# Side-chain changes in a minibinder against the protease Prp

The target was the ribosomal processing cysteine protease Prp from Thermincola: MINVDVFYNNLGQVIGFEAKGHGLGPDRIEKYDLICCAVSVLTITTANGITDYLQVQPAELSVDDGWLRLVLPTAPDGSLALDDWRKGQIDALLGSMVMGLEELVRDYGDYVQLKKRRWTS

The starting design was an 82-residue minibinder: MSDLEVIKKAIKVIKETATDEEVRKKAEKVEEILDGMEDDSIPPSILLARQVLMIMHAVANGDDKKAIEKIEALIEFLKSIQ

Computed backbone of the complex, before any changes:
Amino acid sequence: MINVDVFYNNLGQVIGFEAKGHGLGPDRIEKYDLICCAVSVLTITTANGITDYLQVQPAELSVDDGWLRLVLPTAPDGSLALDDWRKGQIDALLGSMVMGLEELVRDYGDYVQLKKRRWTS
Amino acid sequence: MSDLEVIKKAIKVIKETATDEEVRKKAEKVEEILDGMEDDSIPPSILLARQVLMIMHAVANGDDKKAIEKIEALIEFLKSIQ
């Protein structure tokens, strides 16, 4: 089971996510491997878009086989600690990632679960 | 992992999982094109990610005609940015 948590602040903005179980393990289940790769493509390209393209330093970034966690820098009030232009770009990137993950959950809910979480810092 | 690396890995899984010979052959063509590319020649990765997702969806559903169609669209896209 692939689990993705998406973290929202009190303004309804996505401020991070954590994906687990999307690694290609020793057990080769053909459809599972496809879904793992789909989650990997969506999450890794989104993370790289934030870090490499937008040059944003995350507050948290953890990467391991089958584990990716990215949390954006926030102010004490929970708002993103970024300029407005980067906030808009990140909202588009993370919004597109969430749309893609929701499509996977709709069609492959036996393999992928998506949960929306309130971020409490 | 770079965007090129994750996309190459995804195409390899598509090739290894697809049962239809034409789907596998088209996936090999994508691999050849990607092998000739540099990490910094990749377009905005969100477009590539969505195209790869559509291919994976078609392969997972056993819809070989759609998989071929989406792979051919990816090939044309990759050629347009070379």

The site was largely helical. Helices 1 and 3 of the binder lay against target residues including Leu34, Cys37, Ala38, Val41 and Thr45, and helix 3 also reached the stretch from Leu93 to Tyr108. All structures and effects on binding described here were computed, with no experimental measurement. Each design was compared with the parent sequence, meaning the best design up to that point.

## 1. V13D/R50K

Binder Val13 packed against target Asp33, Leu34 and Cys37, while binder Arg50 formed a salt bridge with target Glu103. After V13D/R50K, predicted affinity was lower. Lys50 preserved the bridge, but Asp13 touched only Cys37, and helix 1 lost contacts with target Leu24 and Ser40. A carboxylate probably suited this partly hydrophobic patch beside Asp33 poorly, although the two changes were not separated.

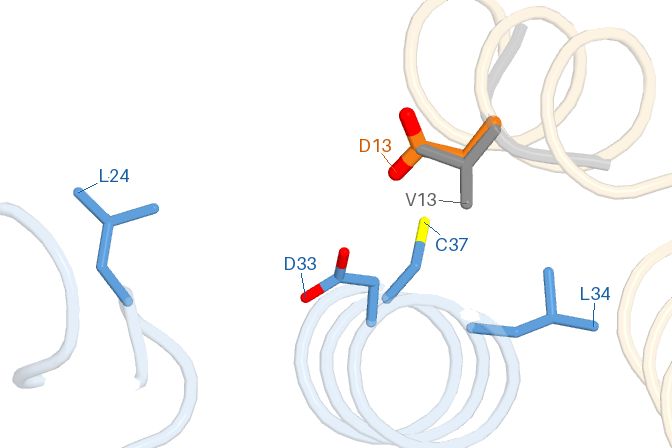
V13D beside target Leu24, Asp33, Leu34 and Cys37, with the old side chain gray, the new one orange and target residues blue. Here and below, any dashes link polar atoms that lie close in one sampled model; a bond that most other predictions lack is treated as absent in the text.

## 2. D3K

Asp3, near the start of binder helix 1, rested on target Thr45 and hydrogen-bonded to Asn48. In the model, D3K appeared to leave the binder far worse at binding. No reliable pose emerged. Lysine cannot accept a side-chain hydrogen bond and is less favorable at a helix's amino end, either of which may have mattered.

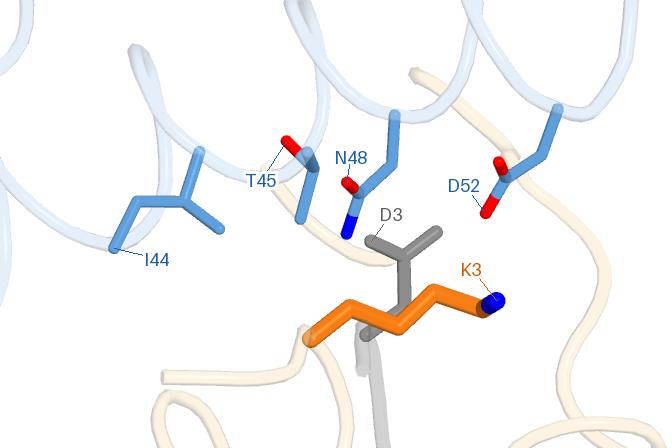
D3K with target Ile44, Thr45, Asn48 and Asp52.

## 3. S2E/V13T

Binder Ser2, in a loop, grazed target Asn48, and Val13 sat on target Asp33, Leu34 and Cys37. S2E/V13T weakened the predicted interaction. Thr13 kept all three contacts, whereas Glu2 came close to target Asp52. Repulsion between these acids was one possible cause, and a hydroxyl in place of a valine methyl group was another.

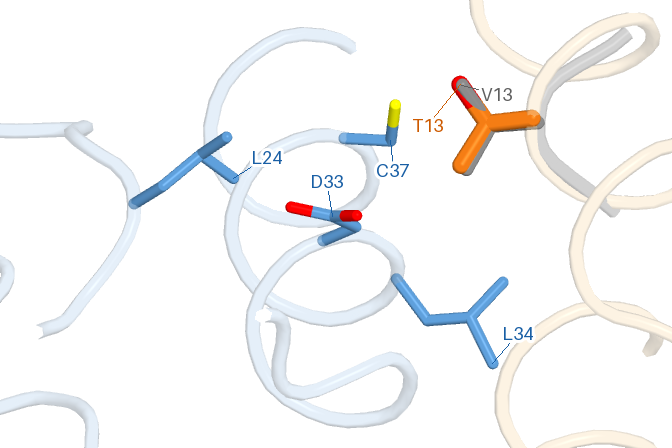
V13T with target Leu24, Asp33, Leu34 and Cys37.

## 4. V13Q/I46K

This design replaced binder Val13, on the patch around target Leu34, and Ile46, which lay in helix 3 against target Leu93 and Ser96. In the V13Q/I46K variant, modelled recognition was far poorer. The binder could not be placed with confidence. Exchanging two hydrophobic contacts for long polar side chains plausibly disrupted packing, but their shares were unknown.

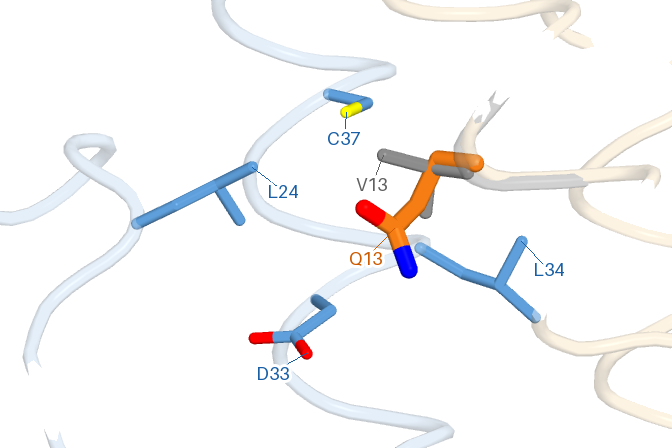
V13Q laid onto the earlier design's pose, with target Leu24, Asp33, Leu34 and Cys37.

## 5. L53R/H57N

In binder helix 3, Leu53 packed against target Ala38, Leu42 and Leu104, and His57 hydrogen-bonded to target Asp107 and touched Tyr108. When L53R/H57N was introduced, predicted binding declined. The binder adopted a different pose, with Arg53 forming a salt bridge to target Asp33 and Asn57 hydrogen-bonding to target Asp65. Leucine's hydrophobic pocket probably could not accommodate a charge, though the change at 57 may also have contributed.

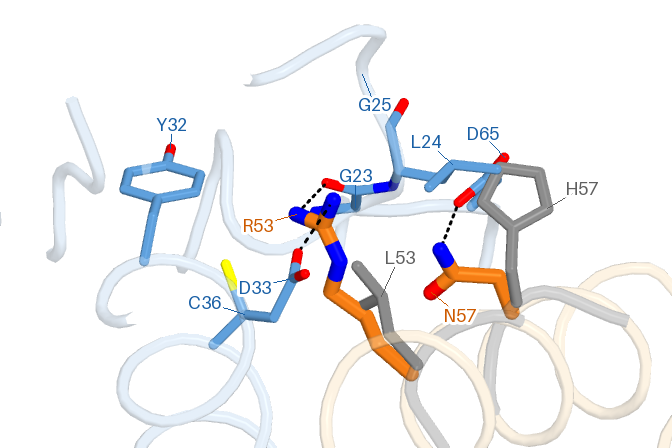
L53R/H57N with the old binder laid onto the new pose, showing target Gly23, Leu24, Asp33, Cys36 and Asp65.

## 6. D3Q/V59A

Binder Asp3 engaged target Thr45 and Asn48, while Val59 in helix 3 covered target Leu34. The computed verdict on D3Q/V59A was that it strongly destabilized binding. Gln3 hydrogen-bonded to Thr45 instead of Asn48, and Ala59 made no lasting contact. The binder's hydrogen bond to target Asp107 also disappeared. Loosening at both ends of the interface may have outweighed the new packing gained in between.

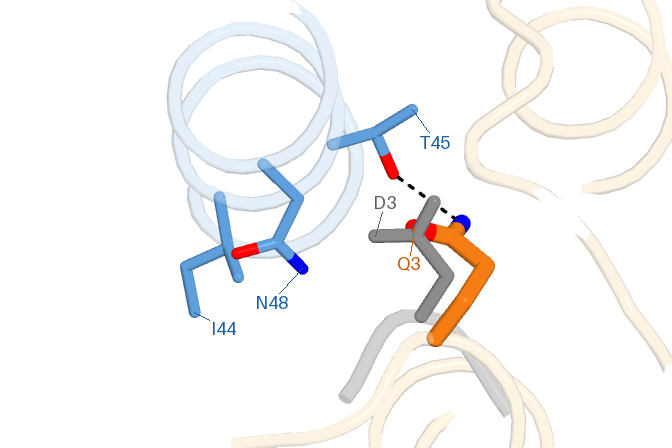
D3Q with target Ile44, Thr45 and Asn48.

## 7. D40P

Asp40 lay in the binder loop preceding helix 3 and had no regular target partner. After D40P, predicted affinity was higher. Pro40 also stayed clear of the target, but binder Ile42 and Pro43 now packed on target Tyr53, and Ala49 on target Thr45, while Ile46 left target Ser96. Proline restricts the backbone and may have held the loop in a useful shape. This design became the parent sequence.

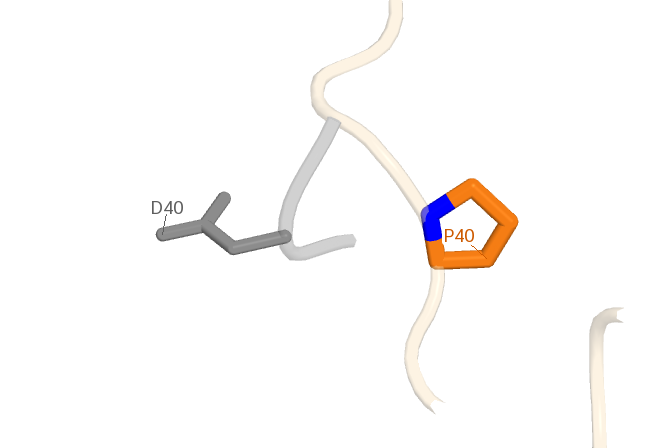
D40P with the old binder laid onto the new pose and no target residue close enough to be drawn.

## 8. V6L/T17H

In binder helix 1, Val6 fitted against target Ser40, Val41 and Ile44, and Thr17 against target Glu30 and Leu34. The model suggested that V6L/T17H left the binder far worse at binding. Leu6 kept the same partners and His17 added a hydrogen bond to the Glu30 backbone, but binder Arg50 lost its hydrogen bonds to target Ser96. The larger side chains may have shifted the helices.

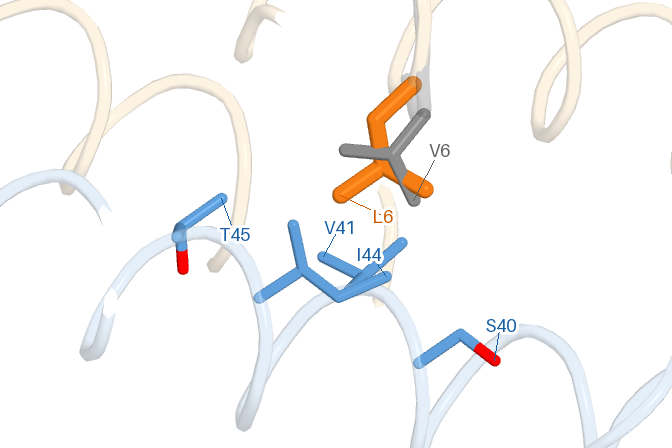
V6L with target Ser40, Val41, Ile44 and Thr45.

## 9. M54G/M56I

In binder helix 3, Met54 made no persistent target contact, while Met56 packed on target Cys37 and Ala38. M54G/M56I strengthened the predicted interaction. Gly54 remained out of contact, and Ile56 added target Leu34 to its partners. Binder Ala10, Ile46 and Ala49 gained packing on target Cys37, Thr45 and Val41, respectively. Compact, branched isoleucine may have let the helices settle closer, although glycine's part was unresolved. Both changes passed into the parent sequence.

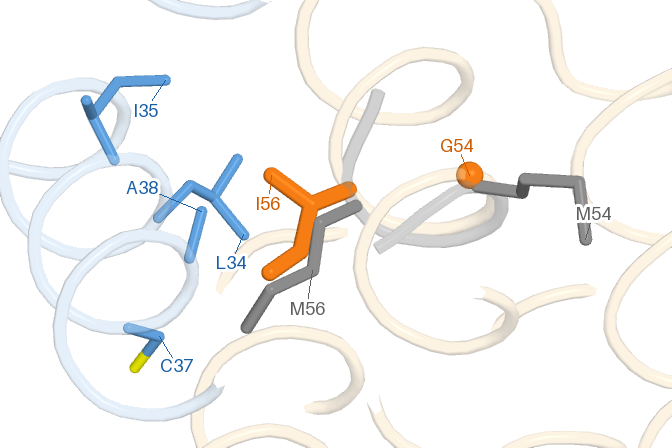
M54G/M56I with target Leu34, Ile35, Cys37 and Ala38.

## 10. V6L

Here binder Val6, still against target Ser40, Val41 and Ile44, was changed alone. In the V6L variant, predicted recognition was far poorer. Leucine touched the same residues, but binder Ile46 and Ala49 lost their contacts with target Thr45 and Val41. The space was probably sized for valine, so that a longer side chain acted as a wedge.

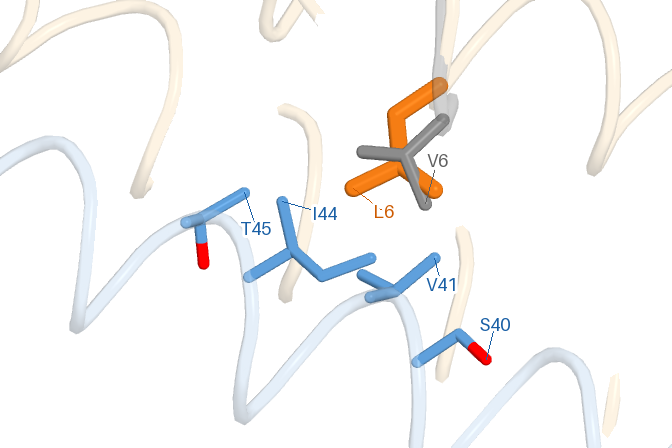
V6L with target Ser40, Val41, Ile44 and Thr45.

## 11. E16D

Glu16 in binder helix 1 formed a salt bridge with Arg28 in a target loop. When E16D was introduced, predicted binding held about steady. The shorter aspartate no longer reached the target consistently, and binder Ala49 slipped off target Val41. The bridge apparently contributed little, as is common for ion pairs exposed to water. The parent sequence was retained.

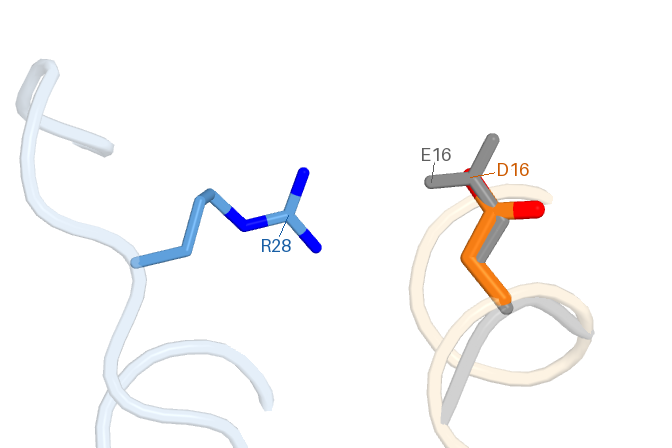
E16D with target Arg28.

## 12. D3N/I56M

Binder Asp3 contacted target Thr45 and Asn48, and Ile56 spanned target Leu34, Cys37 and Ala38. D3N/I56M was computed to destabilize binding. Asn3 kept the hydrogen bond to Asn48, but Met56 touched only Ala38. The reduced packing was consistent with a preference for isoleucine at 56, though losing the charge at position 3 could also have mattered.

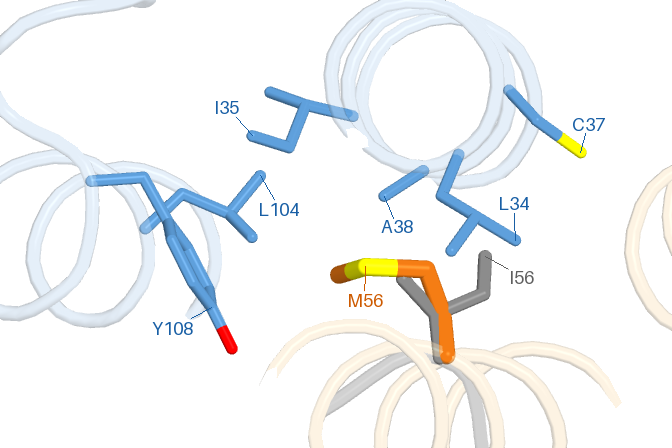
I56M with target Leu34, Ile35, Cys37, Ala38, Leu104 and Tyr108.

## 13. R50Q

Binder Arg50 paired with target Glu103 and hydrogen-bonded to the backbone of target Ser96. After R50Q, predicted affinity was about the same. Gln50 only brushed target Leu42 and Ser96, while binder His57 gained contact with Glu103. Arginine's interactions may have done little more than repay the cost of removing water from the charged groups. The parent sequence kept Arg50.

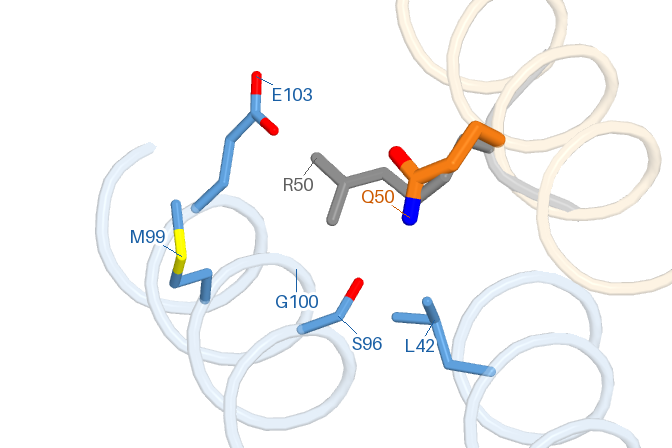
R50Q with target Leu42, Ser96, Met99, Gly100 and Glu103.

## 14. A49E/A60G

In binder helix 3, Ala49 faced target Val41 and Thr45, and Ala60 packed on target Tyr108. In the model, A49E/A60G appeared to make the binder worse at binding. Glu49 added a hydrogen bond to Thr45, and the Gly60 backbone made one to target Lys31, but binder Leu53 lost contact with target Leu104. The new bonds probably failed to offset a partly buried charge, the missing alanine methyl group, or both.

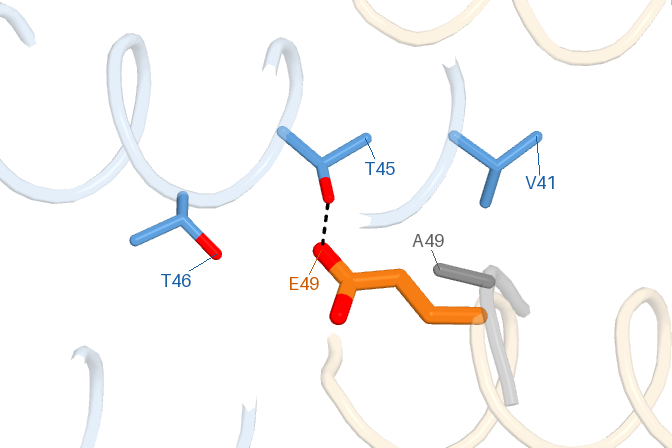
A49E with target Val41, Thr45 and Thr46.

## 15. I46V/H57M

Binder Ile46 packed on target Thr45 and Leu93, while His57 packed and hydrogen-bonded against target Asp107 and Tyr108. I46V/H57M strengthened the modelled interaction. Val46 scarcely reached Leu93, and Met57 lay on target Leu104 and Asp107. Binder Leu53 gained target Gly100, and Asn61 made a backbone hydrogen bond with Tyr108. Flexible, nonpolar methionine plausibly suited Leu104, or the smaller valine allowed a closer approach. Both changes entered the parent sequence.

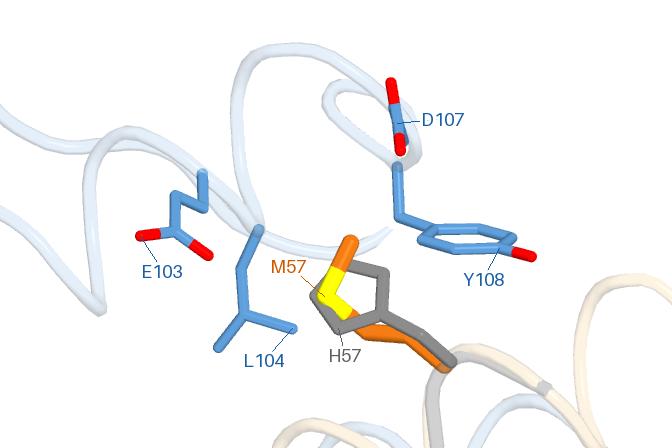
H57M with target Glu103, Leu104, Asp107 and Tyr108.

## 16. V13W

Binder Val13 still occupied the patch formed by target Asp33, Leu34 and Cys37. In the V13W variant, computed recognition was poorer. Tryptophan reached target Leu24 but lost Leu34, and binder Ala10 came away from Cys37. Together with the earlier polar replacements, this suggested that the position needed a side chain both small and nonpolar.

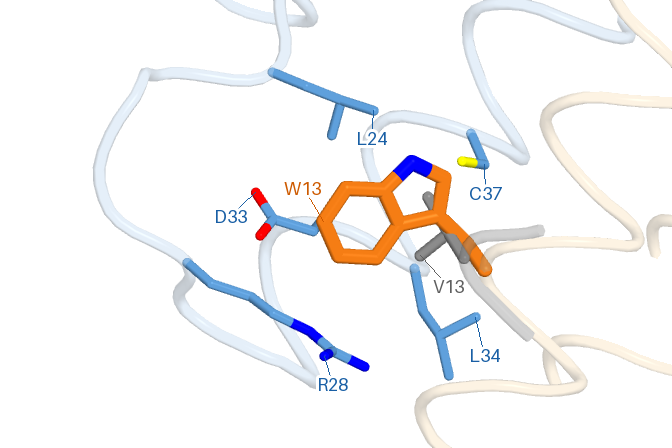
V13W with target Leu24, Arg28, Asp33, Leu34 and Cys37.

## 17. D3L

Binder Asp3 retained its packing on target Thr45 and its hydrogen bond to Asn48. When D3L was introduced, predicted binding declined. Leucine made only glancing contact with target Val41, Thr45 and Asn48, and new packing by binder Met1 and Ile42 did not compensate. Since even the design with asparagine had fallen short, aspartate's charge may have mattered alongside its hydrogen bond.

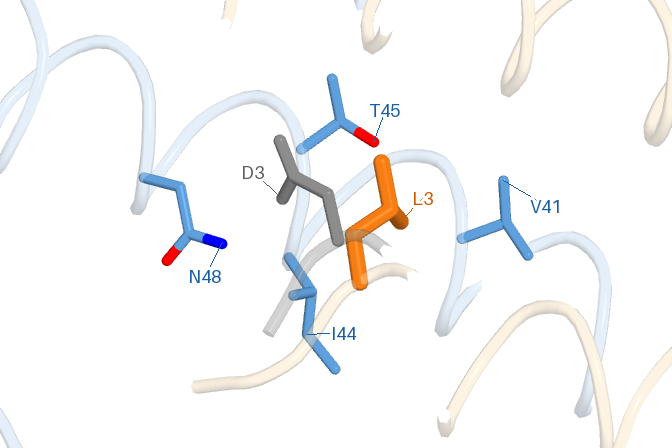
D3L with target Val41, Ile44, Thr45 and Asn48.

## 18. V6L/E16K

Binder Val6 sat against target Ser40, Val41 and Ile44, and Glu16 paired with target Arg28. The predicted effect of V6L/E16K on binding was destabilizing. Leu6 again kept valine's partners, while Lys16 lost the salt bridge and just touched target Ile29. Leucine was the likelier cause, having been unfavorable alone whereas losing the bridge had been tolerated, but repulsion between Lys16 and Arg28 could not be excluded.

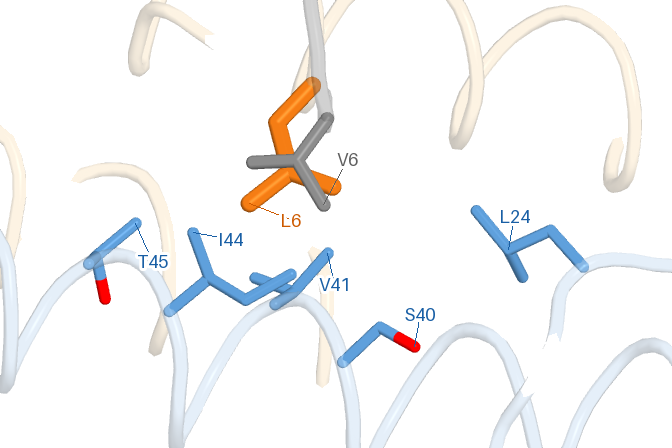
V6L with target Leu24, Ser40, Val41, Ile44 and Thr45.

## What the predictions favored

The best sequence overall came from design 15: MSDLEVIKKAIKVIKETATDEEVRKKAEKVEEILDGMEDPSIPPSVLLARQVLGIIMAVANGDDKKAIEKIEALIEFLKSIQ

It carried D40P/I46V/M54G/M56I/H57M, had a confidently modelled interface and was predicted to bind far better than the starting design.

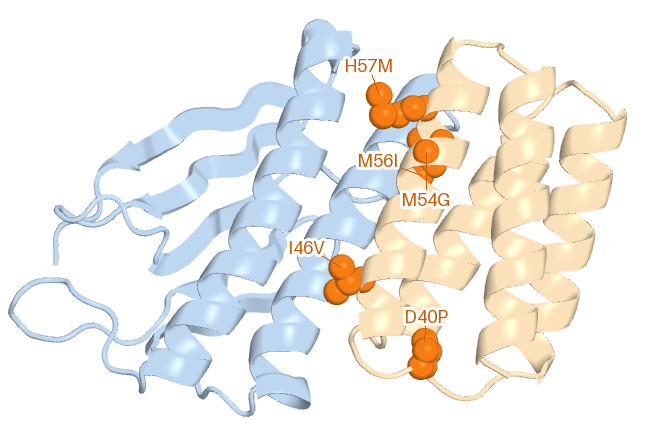
The whole final complex, with the target pale blue, the binder pale orange and side chains that differ from the start as orange spheres.

The predictions favored closely fitted hydrophobic packing. In binder helix 1, this meant valine at 6 against target Ser40, Val41 and Ile44, and valine at 13 against target Asp33, Leu34 and Cys37. In helix 3, Ala49 faced target Val41 and Thr45, Ile56 and Val59 covered target Leu34, and Leu53 and Met57 met target Leu104, although these preferences rested on paired changes. Proline at binder position 40 helped without touching the target, probably by presenting the loop to target Tyr53.

Among the binder's polar residues, Asp3 beside target Asn48 was preferred to every replacement tried, whereas the salt bridges from Glu16 and Arg50 could each be lost at little predicted cost. The models argued against extra bulk at binder positions 6 and 13 and, less directly, against charges at 13, 46, 49 and 53 or an acid near target Asp52. New hydrogen bonds did not rescue designs that disturbed the packing.